Designing an antibody against a helical face of tubulin-specific chaperone A

A protein surface rich in charged side chains is well served by water, and a binder has to compensate for the water it displaces. The helical site on tubulin-specific chaperone A from leotiomyceta posed this problem. It mixed glutamate, lysine, arginine and glutamine with a few less polar residues, including a tyrosine and two methionines. The binder was an antibody Fv, and residues are numbered sequentially along each chain shown.

Target: MAPSQIQIAISSLQRLLKEEQSYYTEQAQQEARIAKLENQANDNDENHEYQLNQERKALEETKAMIPQMRDRITNAREKLENMLDTATNEQERDAAVDILKKAKDAQKDDPIAGGHGTTAVNGS

Starting antibody: VH: QVQLVQSGAEVKKPGASVKVSCKASGYTFTNGYINWVRQAPGQGLEWMGWIDPEDGETDYAQKVQGRVTMTADTSTSTAYMDLRSLRSDDTAVYYCARGAFKSGSGMLNVWGQGTTVTVSS VL: DIVMTQTPLSLSVTPGQPASISCKSSQSVLDDLGYSKLYWYLQKPGQPPQLLIYEASYRFSGVPDRFSGSGSGTDFTLKISRVEAEDVGIYYCMQGVQTPYTFGQGTKVEIK

This is the structural model for those sequences.
């Protein structure tokens, strides 16, 4: 038996929210490592400067993925919001409402909340 | 920089096993799947499977199912691919590659340098 | 398994001229949000593959804007507006919607 479309939409949003949090954790860890390296200020060590540049490049790559996660989360939220009427039972409706609430709460905890994922406010 | 660094080339006889390592750096190792892709000489790319380093879950291509084991060691940020009962048609360059998203792990945005495995009698 | 078919398998291009590569899947590669899980990789001589385009049309970080991807569902195209010497290599499309993930046969691009 294939899962229902609303069950698929719930699961998709759940996975995206978990992935987004992992990227914010990654960004925070990278920023902490960079700050630590900058405070060690060893201008004579070529390995030090090379390491710092590598960490900065890794941070740039992590930051580039975050807007894509935000867009996908917005699309997944909107899809699920538009499907709430299709819930076949109270358990499905409650699960959908719970994950939508978690999505909104996660956006409030975002250090740069709303800047990237707000290009289109639609239907809610 | 996000990097995957693999172990060195291997020469094996038919029936032996090989274990290729893939060390990750520059990102949180559990933030994506490690995929394994091989390329026989003069041939295209063939996906072998992935591992989720967070919980050890794997998915293997049917062609290698039963002969491959993929593992991950989070304490060293290293993934491993163990291929057993080697045959001459297992001769290939083996790549590890990071999937950027777990929900769509097919976005292979970082690749290791490759490990040549030669299987000959 | 989803079969990915690339055409042509080989291209010889005059420097500065455009190139176009087709990729067709045996079934839809759309996910549940409507994203085409279709990826383009370049393998330059002696190098591992590198990601160029993700989800049919998005350029990966650092990829020049002369590369563009298009298509949806089952029919996809990679275009290089002006081929340069550094673009030589083998181009692969790949679907990432379901395992096993599958690649096209590759398209070798050369400078003539």
């Amino acid at each position: 038996m294939a899962p229902s479309q609303i069950q698929i939409a719930i699961s998709s949003l759940q996975r995206l929210l978990k992935e987004e949090q992992s990227y914010y954790t990654e960004q925070a860890q990278q920023e902490a490592r960079i700050a630590k390296l900058e405070n060690q200020a060893n201008d004579n060590d070529e390995n030090h400067e090379y390491q710092l540049n590598q960490e900065r490049k890794a941070l740039e790559e992590t930051k580039a993925m975050i807007p894509q996660m935000r867009d996908r989360i917005t699309n997944a939220r909107e899809k699920l919001e538009n499907m709430l009427d299709t819930a076949t039972n109270e358990q499905e409706r409650d699960a959908a409402v719970d994950i939508l609430k978690k999505a909104k709460d996660a956006q409030k905890d975002d250090p740069i909340a709303g800047g990237h994922g707000t290009t289109a406010v639609n239907g809610s | 920089q996000v990097q995957l660094v693999q172990s060195g080339a291997e020469v094996k006889k038919p029936g032996a096993s090989v274990k290729v390592s893939c060390k990750a750096s520059g990102y949180t190792f559990t933030n994506g799947y490690i995929n394994w892709v091989r390329q026989a000489p003069g041939q295209g790319l063939e996906w072998m499977g992935w591992i989720d380093p967070e919980d050890g879950e794997t998915d293997y291509a049917q062609k290698v199912q039963g002969r491959v084991t993929m593992t991950a060691d989070t304490s060293t940020s290293t993934a491993y691919m163990d291929l057993r009962s080697l045959r001459s048609d297992d001769t290939a360059v083996y790549y590890c590659a990071r999937g950027a998203f777990k929900s769509g792990s097919g976005m292979l945005n970082v690749w290791g340098q490759g490990t040549t495995v030669t299987v000959s009698s | 398994d989803i079969v990915m078919t690339q055409t042509p398998l080989s291209l010889s291009v005059t420097p500065g001229q455009p190139a176009s590569i087709s990729c067709k899947s045996s079934q839809s590669v759309l996910d549940d949000l409507g994203y085409s899980k279709l990826y383009w990789y370049l393998q330059k001589p002696g190098q591992p593959p590198q990601l160029l385009i993700y989800e049919a049309s998005y350029r990966f970080s650092g990829v020049p804007d002369r590369f563009s991807g298009s298509g949806s569902g089952t029919d996809f195209t990679l275009k290089i507006s002006r081929v340069e010497a550094e673009d030589v290599g083998i181009y692969y499309c790949m679907q990432g919607v379901q395992t096993p993930y599958t690649f096209g046969q590759g398209t070798k691009v050369e400078i003539k």

Every structure and binding outcome here came from computation, and none was measured.

In the starting model, heavy-chain F101 in CDR-H3 lay against target Y23, M65, M69 and R72, while heavy-chain K102 and S103 hydrogen-bonded to target E19. Light-chain Y35 and E55 also met target R72, and heavy-chain E54 paired with target K18. Each mutant was compared with the working design, the best sequence up to that point.

Heavy-chain F101V/light-chain Y35D came out behind in the prediction. The phenylalanine had reached both target methionines, and the tyrosine had rested on target R72 while hydrogen-bonding to N75. The mutant could not be placed reliably, so its contacts were unknown. Removing both rings plausibly cost packing that a negative charge near the arginine could not repay.

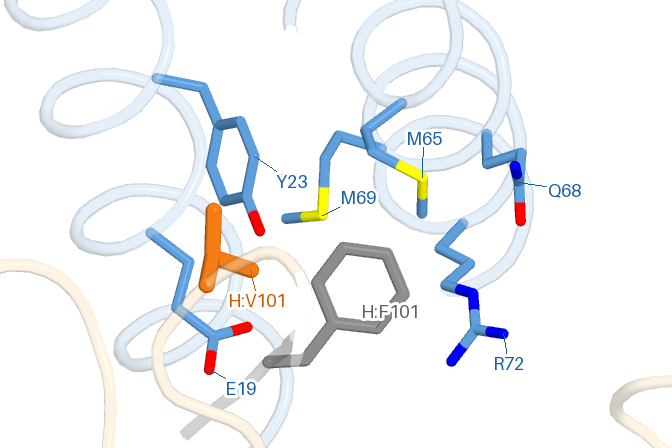
Heavy-chain F101V is overlaid on the earlier pose, with the old side chain gray, the new one orange, and target residues including Y23, M65, M69 and R72 blue. Each close-up shows one of several predicted models, with close polar atoms joined by dashes; a bond that most other predictions lack is treated as absent in the text.

Computed binding went down with heavy-chain F101W/light-chain Y35E. Tryptophan kept an aromatic ring for the target's methionine patch, but no dependable pose emerged. Its bulk may have fitted poorly, or glutamate may have failed to replace the tyrosine against target R72 and N75.

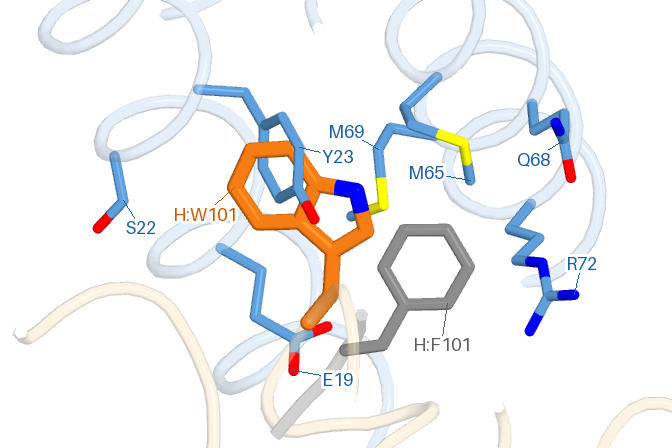
Heavy-chain F101W is superimposed on the earlier pose beside target Y23, M65, M69 and R72.

Heavy-chain T28K/F101Y was expected to be a weaker binder. The threonine had hydrogen-bonded to target E26 and Q29, and the much longer lysine was unlikely to copy that geometry. Tyrosine added a hydroxyl where the phenylalanine had enjoyed largely nonpolar packing. With the pose uncertain, either could have been responsible.

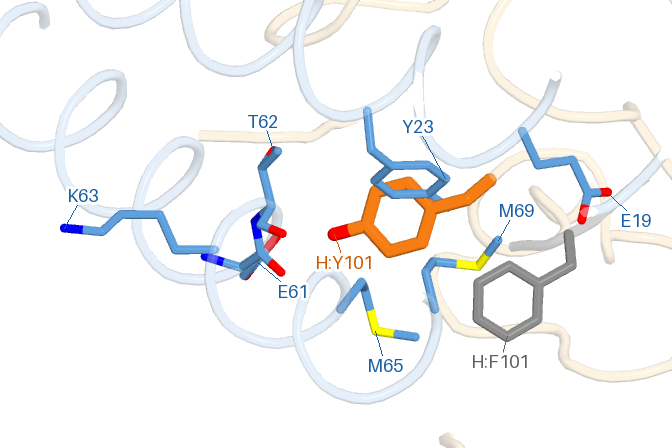
Heavy-chain F101Y is laid onto the earlier pose near target Y23, E61, M65 and M69.

Heavy-chain A100P/light-chain K37L was inferior by the score. Leucine removed a positive charge close to target R72, which in principle should have eased repulsion. However, the alanine's backbone had hydrogen-bonded to target Y23, and proline both restricts the backbone and lacks an amide hydrogen. No trustworthy pose was available to check that explanation.

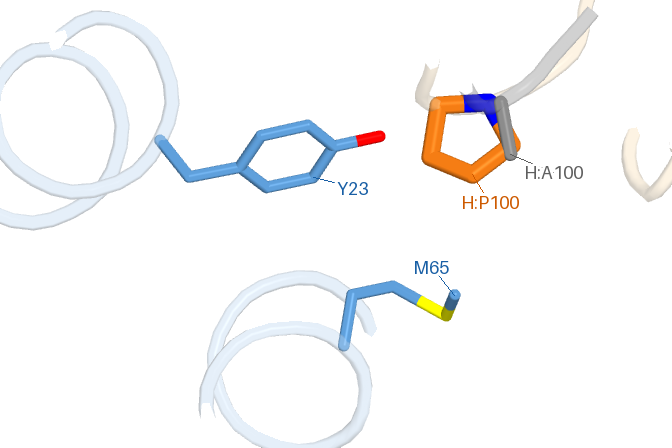
Heavy-chain A100P is overlaid on the earlier pose with target Y23 and M65.

For heavy-chain F101K/light-chain Y54S, computed binding fell. Lysine put a charge at the position that had faced the target methionines, and serine was probably too short to keep the tyrosine's packing and hydrogen bond with target Q68. The mutant's placement remained unresolved.

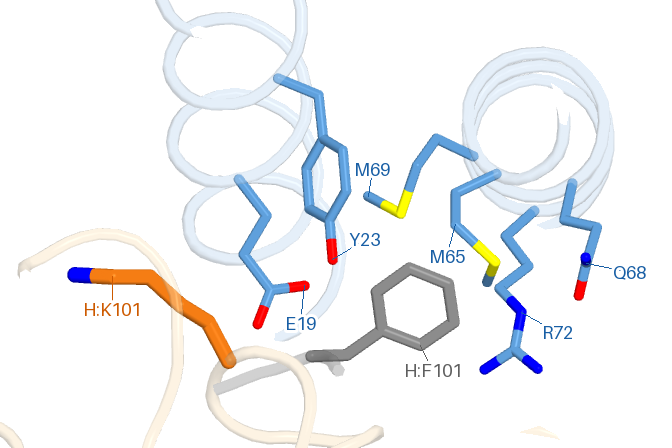
Heavy-chain F101K is set on the earlier pose among target Y23, M65, M69 and R72.

Heavy-chain S103D/light-chain Y35K came out behind in the prediction, leaving the starting antibody as the working design. The serine had hydrogen-bonded to target E19, and the tyrosine had lain against target R72. Each substitution therefore risked bringing like charges together, although without a reliable pose this repulsion was only an inference.

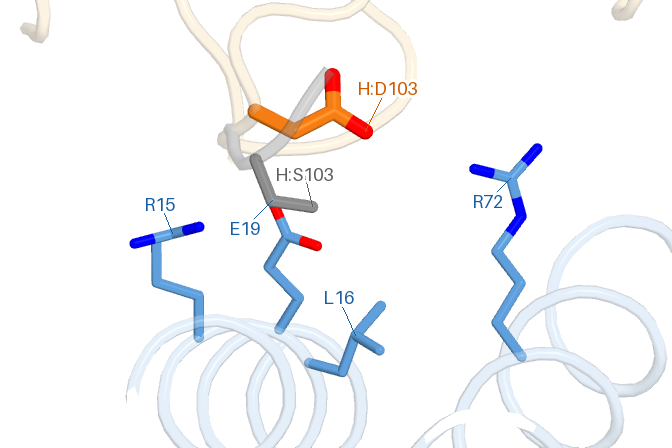
Heavy-chain S103D is superimposed on the earlier pose near target R15, L16, E19 and R72.

Computed binding went up sharply with heavy-chain G104I/light-chain Y58N, which became the working design. Neither original residue had made steady contact with the target. The isoleucine now packed against target R72, whereas the asparagine only grazed target Q68. Arginine has a hydrocarbon stem beneath its charged tip, and covering it may have helped, though the two substitutions were not separated. The gain came despite lost contacts: heavy-chain F101 left target R72, heavy-chain K102 stopped packing against target E19, and heavy-chain N31 lost a hydrogen bond to target S22.

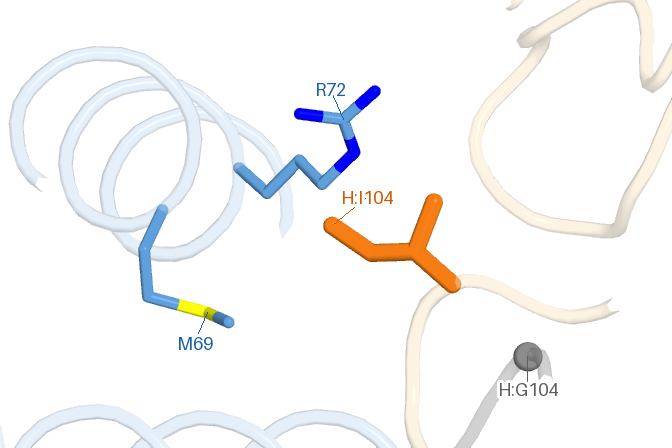
Heavy-chain G104I is shown with target M69 and R72.

Heavy-chain G26V/light-chain Y35G was expected to be a much weaker binder. Where glycine had only brushed the surface, valine packed against target Q54 and E55 and made a backbone hydrogen bond to target R33. However, the tyrosine's contacts with target R72 and N75 vanished. The pose also shifted, parting heavy-chain E54 from target K18 and heavy-chain F101 from target M69. The new contacts apparently could not repay these losses.

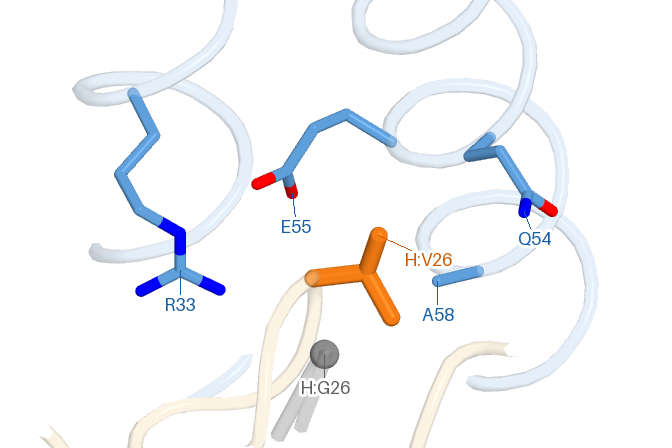
Heavy-chain G26V appears beside target R33, Q54, E55 and A58.

Light-chain L33Q/E55N was far inferior by the score. The leucine had rested on target A76, while glutamine instead engaged target D71, R72 and N75. Asparagine traded the glutamate's salt bridge with target R72 for a hydrogen bond to Q68. As the antibody moved, light-chain D31 and D32 paired with that arginine, but light-chain Y35 lost its hold on target R72 and N75. Supplying charge partners thus seemed insufficient without the original arrangement.

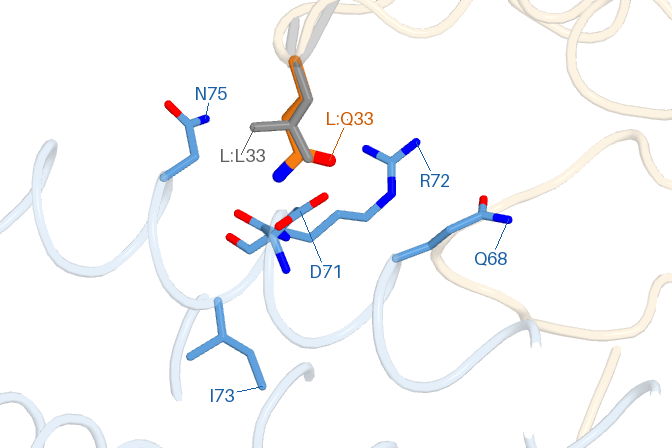
Light-chain L33Q is shown near target D71, R72 and N75, with the old binder laid onto the new pose.

With heavy-chain I104A/light-chain Y101H, computed binding went down. Alanine lost the isoleucine's packing against target R72, while light-chain position 101 made no steady target contact before or after. This supported a role for the larger side chain at heavy-chain 104, although an indirect effect of the histidine could not be excluded.

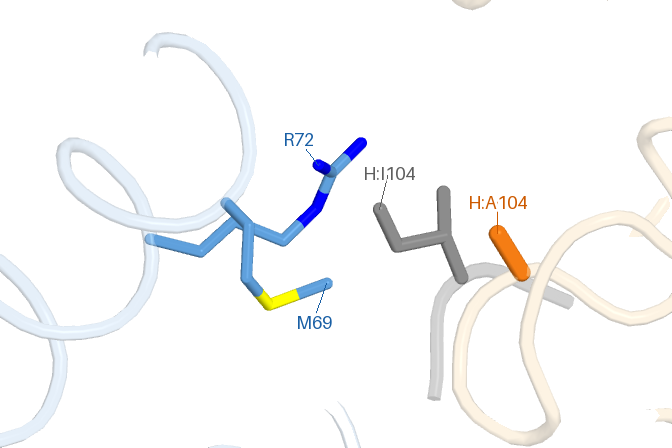
Heavy-chain I104A is drawn with target M69 and R72.

Heavy-chain T28V/light-chain Y35H came out behind in the prediction. Valine lost the backbone hydrogen bond to target E26 and merely skimmed Q29. Histidine, although aromatic, kept neither of the tyrosine's contacts with target R72 and N75. A new salt bridge from heavy-chain R98 to target E26, and packing of heavy-chain N31 against target S22, apparently did not compensate.

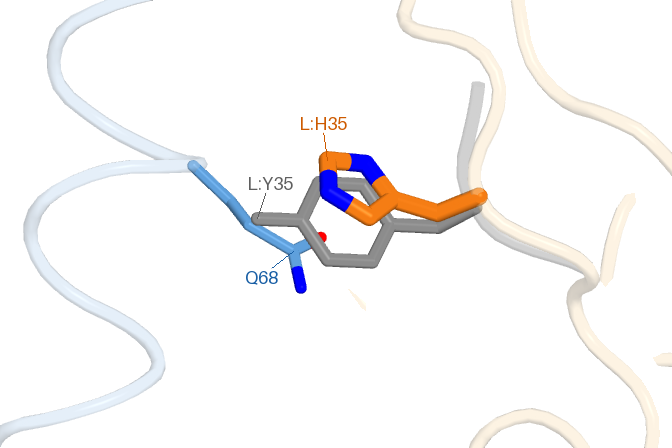
Light-chain Y35H is shown with target Q68, the old binder being overlaid on the new pose.

Heavy-chain Y27A/F101P was expected to be a stronger binder and became the working design. Heavy-chain position 27 remained at the fringe of target E26, and proline packed against target E19, Y23, M65 and M69, just as phenylalanine had in the preceding working design. The contacts therefore did not explain the gain. Proline may have steadied the loop in a way that valine, tryptophan, tyrosine and lysine could not, but each was tested alongside another substitution. In this background, an aromatic ring was unnecessary.

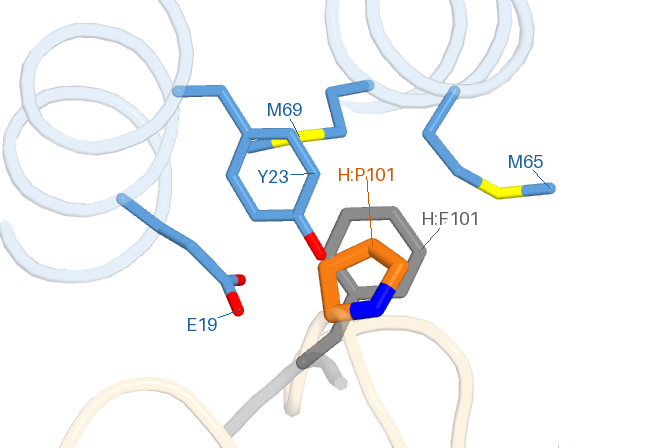
Heavy-chain F101P appears among target E19, Y23, M65 and M69.

Computed binding dropped steeply with heavy-chain E54K/light-chain L33V. Charge reversal removed the salt bridge to target K18, leaving the new lysine scarcely in reach of target S22. Valine retained target A76 but lost the leucine's packing against K79. The pose shifted, and light-chain D32 exchanged target K79 for S12 and R15. Heavy-chain P101 also lost target M69, and light-chain Y35 lost a hydrogen bond to target D71.

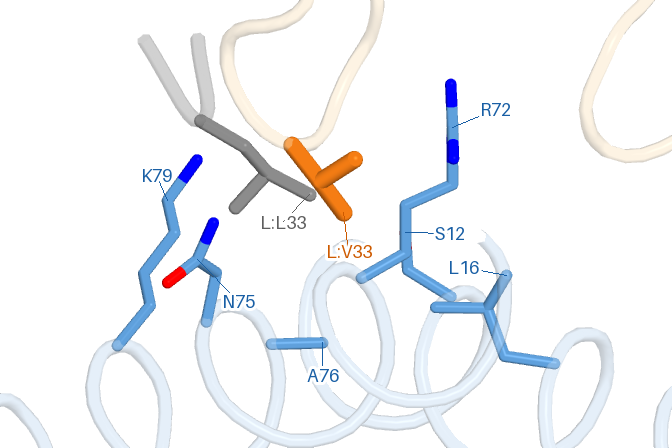
Light-chain L33V is shown near target N75, A76 and K79.

Heavy-chain E54Q/light-chain N58F was inferior by the score. Glutamine preserved the glutamate's size but not its charge, and the salt bridge with target K18 dwindled to a glancing contact. Light-chain position 58 only brushed target Q68 in either form, so the lost charge was the likelier cause.

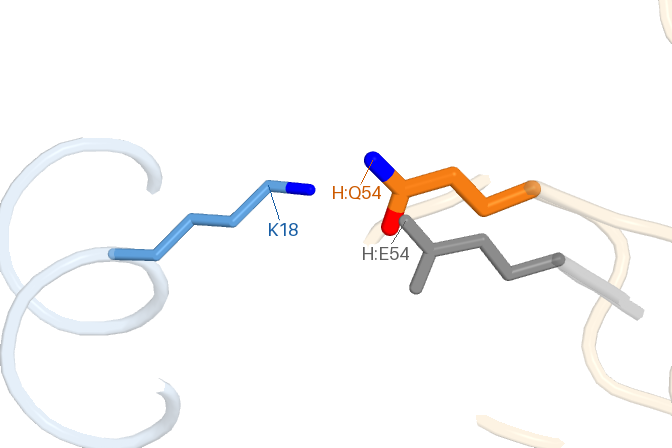
Heavy-chain E54Q is drawn beside target K18.

The best design overall carried heavy-chain Y27A/F101P/G104I and light-chain Y58N. It came out far ahead of the start in the prediction, with an interface modelled at moderate confidence.

Final antibody: VH: QVQLVQSGAEVKKPGASVKVSCKASGATFTNGYINWVRQAPGQGLEWMGWIDPEDGETDYAQKVQGRVTMTADTSTSTAYMDLRSLRSDDTAVYYCARGAPKSISGMLNVWGQGTTVTVSS VL: DIVMTQTPLSLSVTPGQPASISCKSSQSVLDDLGYSKLYWYLQKPGQPPQLLIYEASNRFSGVPDRFSGSGSGTDFTLKISRVEAEDVGIYYCMQGVQTPYTFGQGTKVEIK

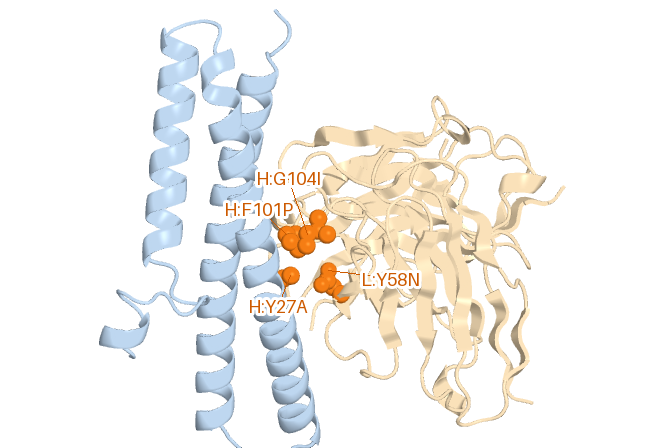
The whole final complex is shown with the target pale blue, the binder pale orange, and side chains that differ from the start as orange spheres.

The predictions favored nonpolar packing bordered by matched polar groups. Proline at heavy-chain 101 covered target Y23, M65 and M69, with heavy-chain M107 and light-chain Y54 and F60 also on target M65. Target R72 was best served by a bulky aliphatic residue at heavy-chain 104, tyrosine at light-chain 35 and glutamate at light-chain 55. Around these, the favored design kept acids at heavy-chain 54 and light-chain 32 for target K18 and K79, small hydroxyl residues at heavy-chain 28 and 103 for target E26 and E19, and leucine at light-chain 33 for target A76 and K79. Since substitutions came in pairs, these assignments remained inferences. The predictions disfavored replacing light-chain Y35, breaking the salt bridges, introducing like charges, and gaining new contacts at the expense of the established pose.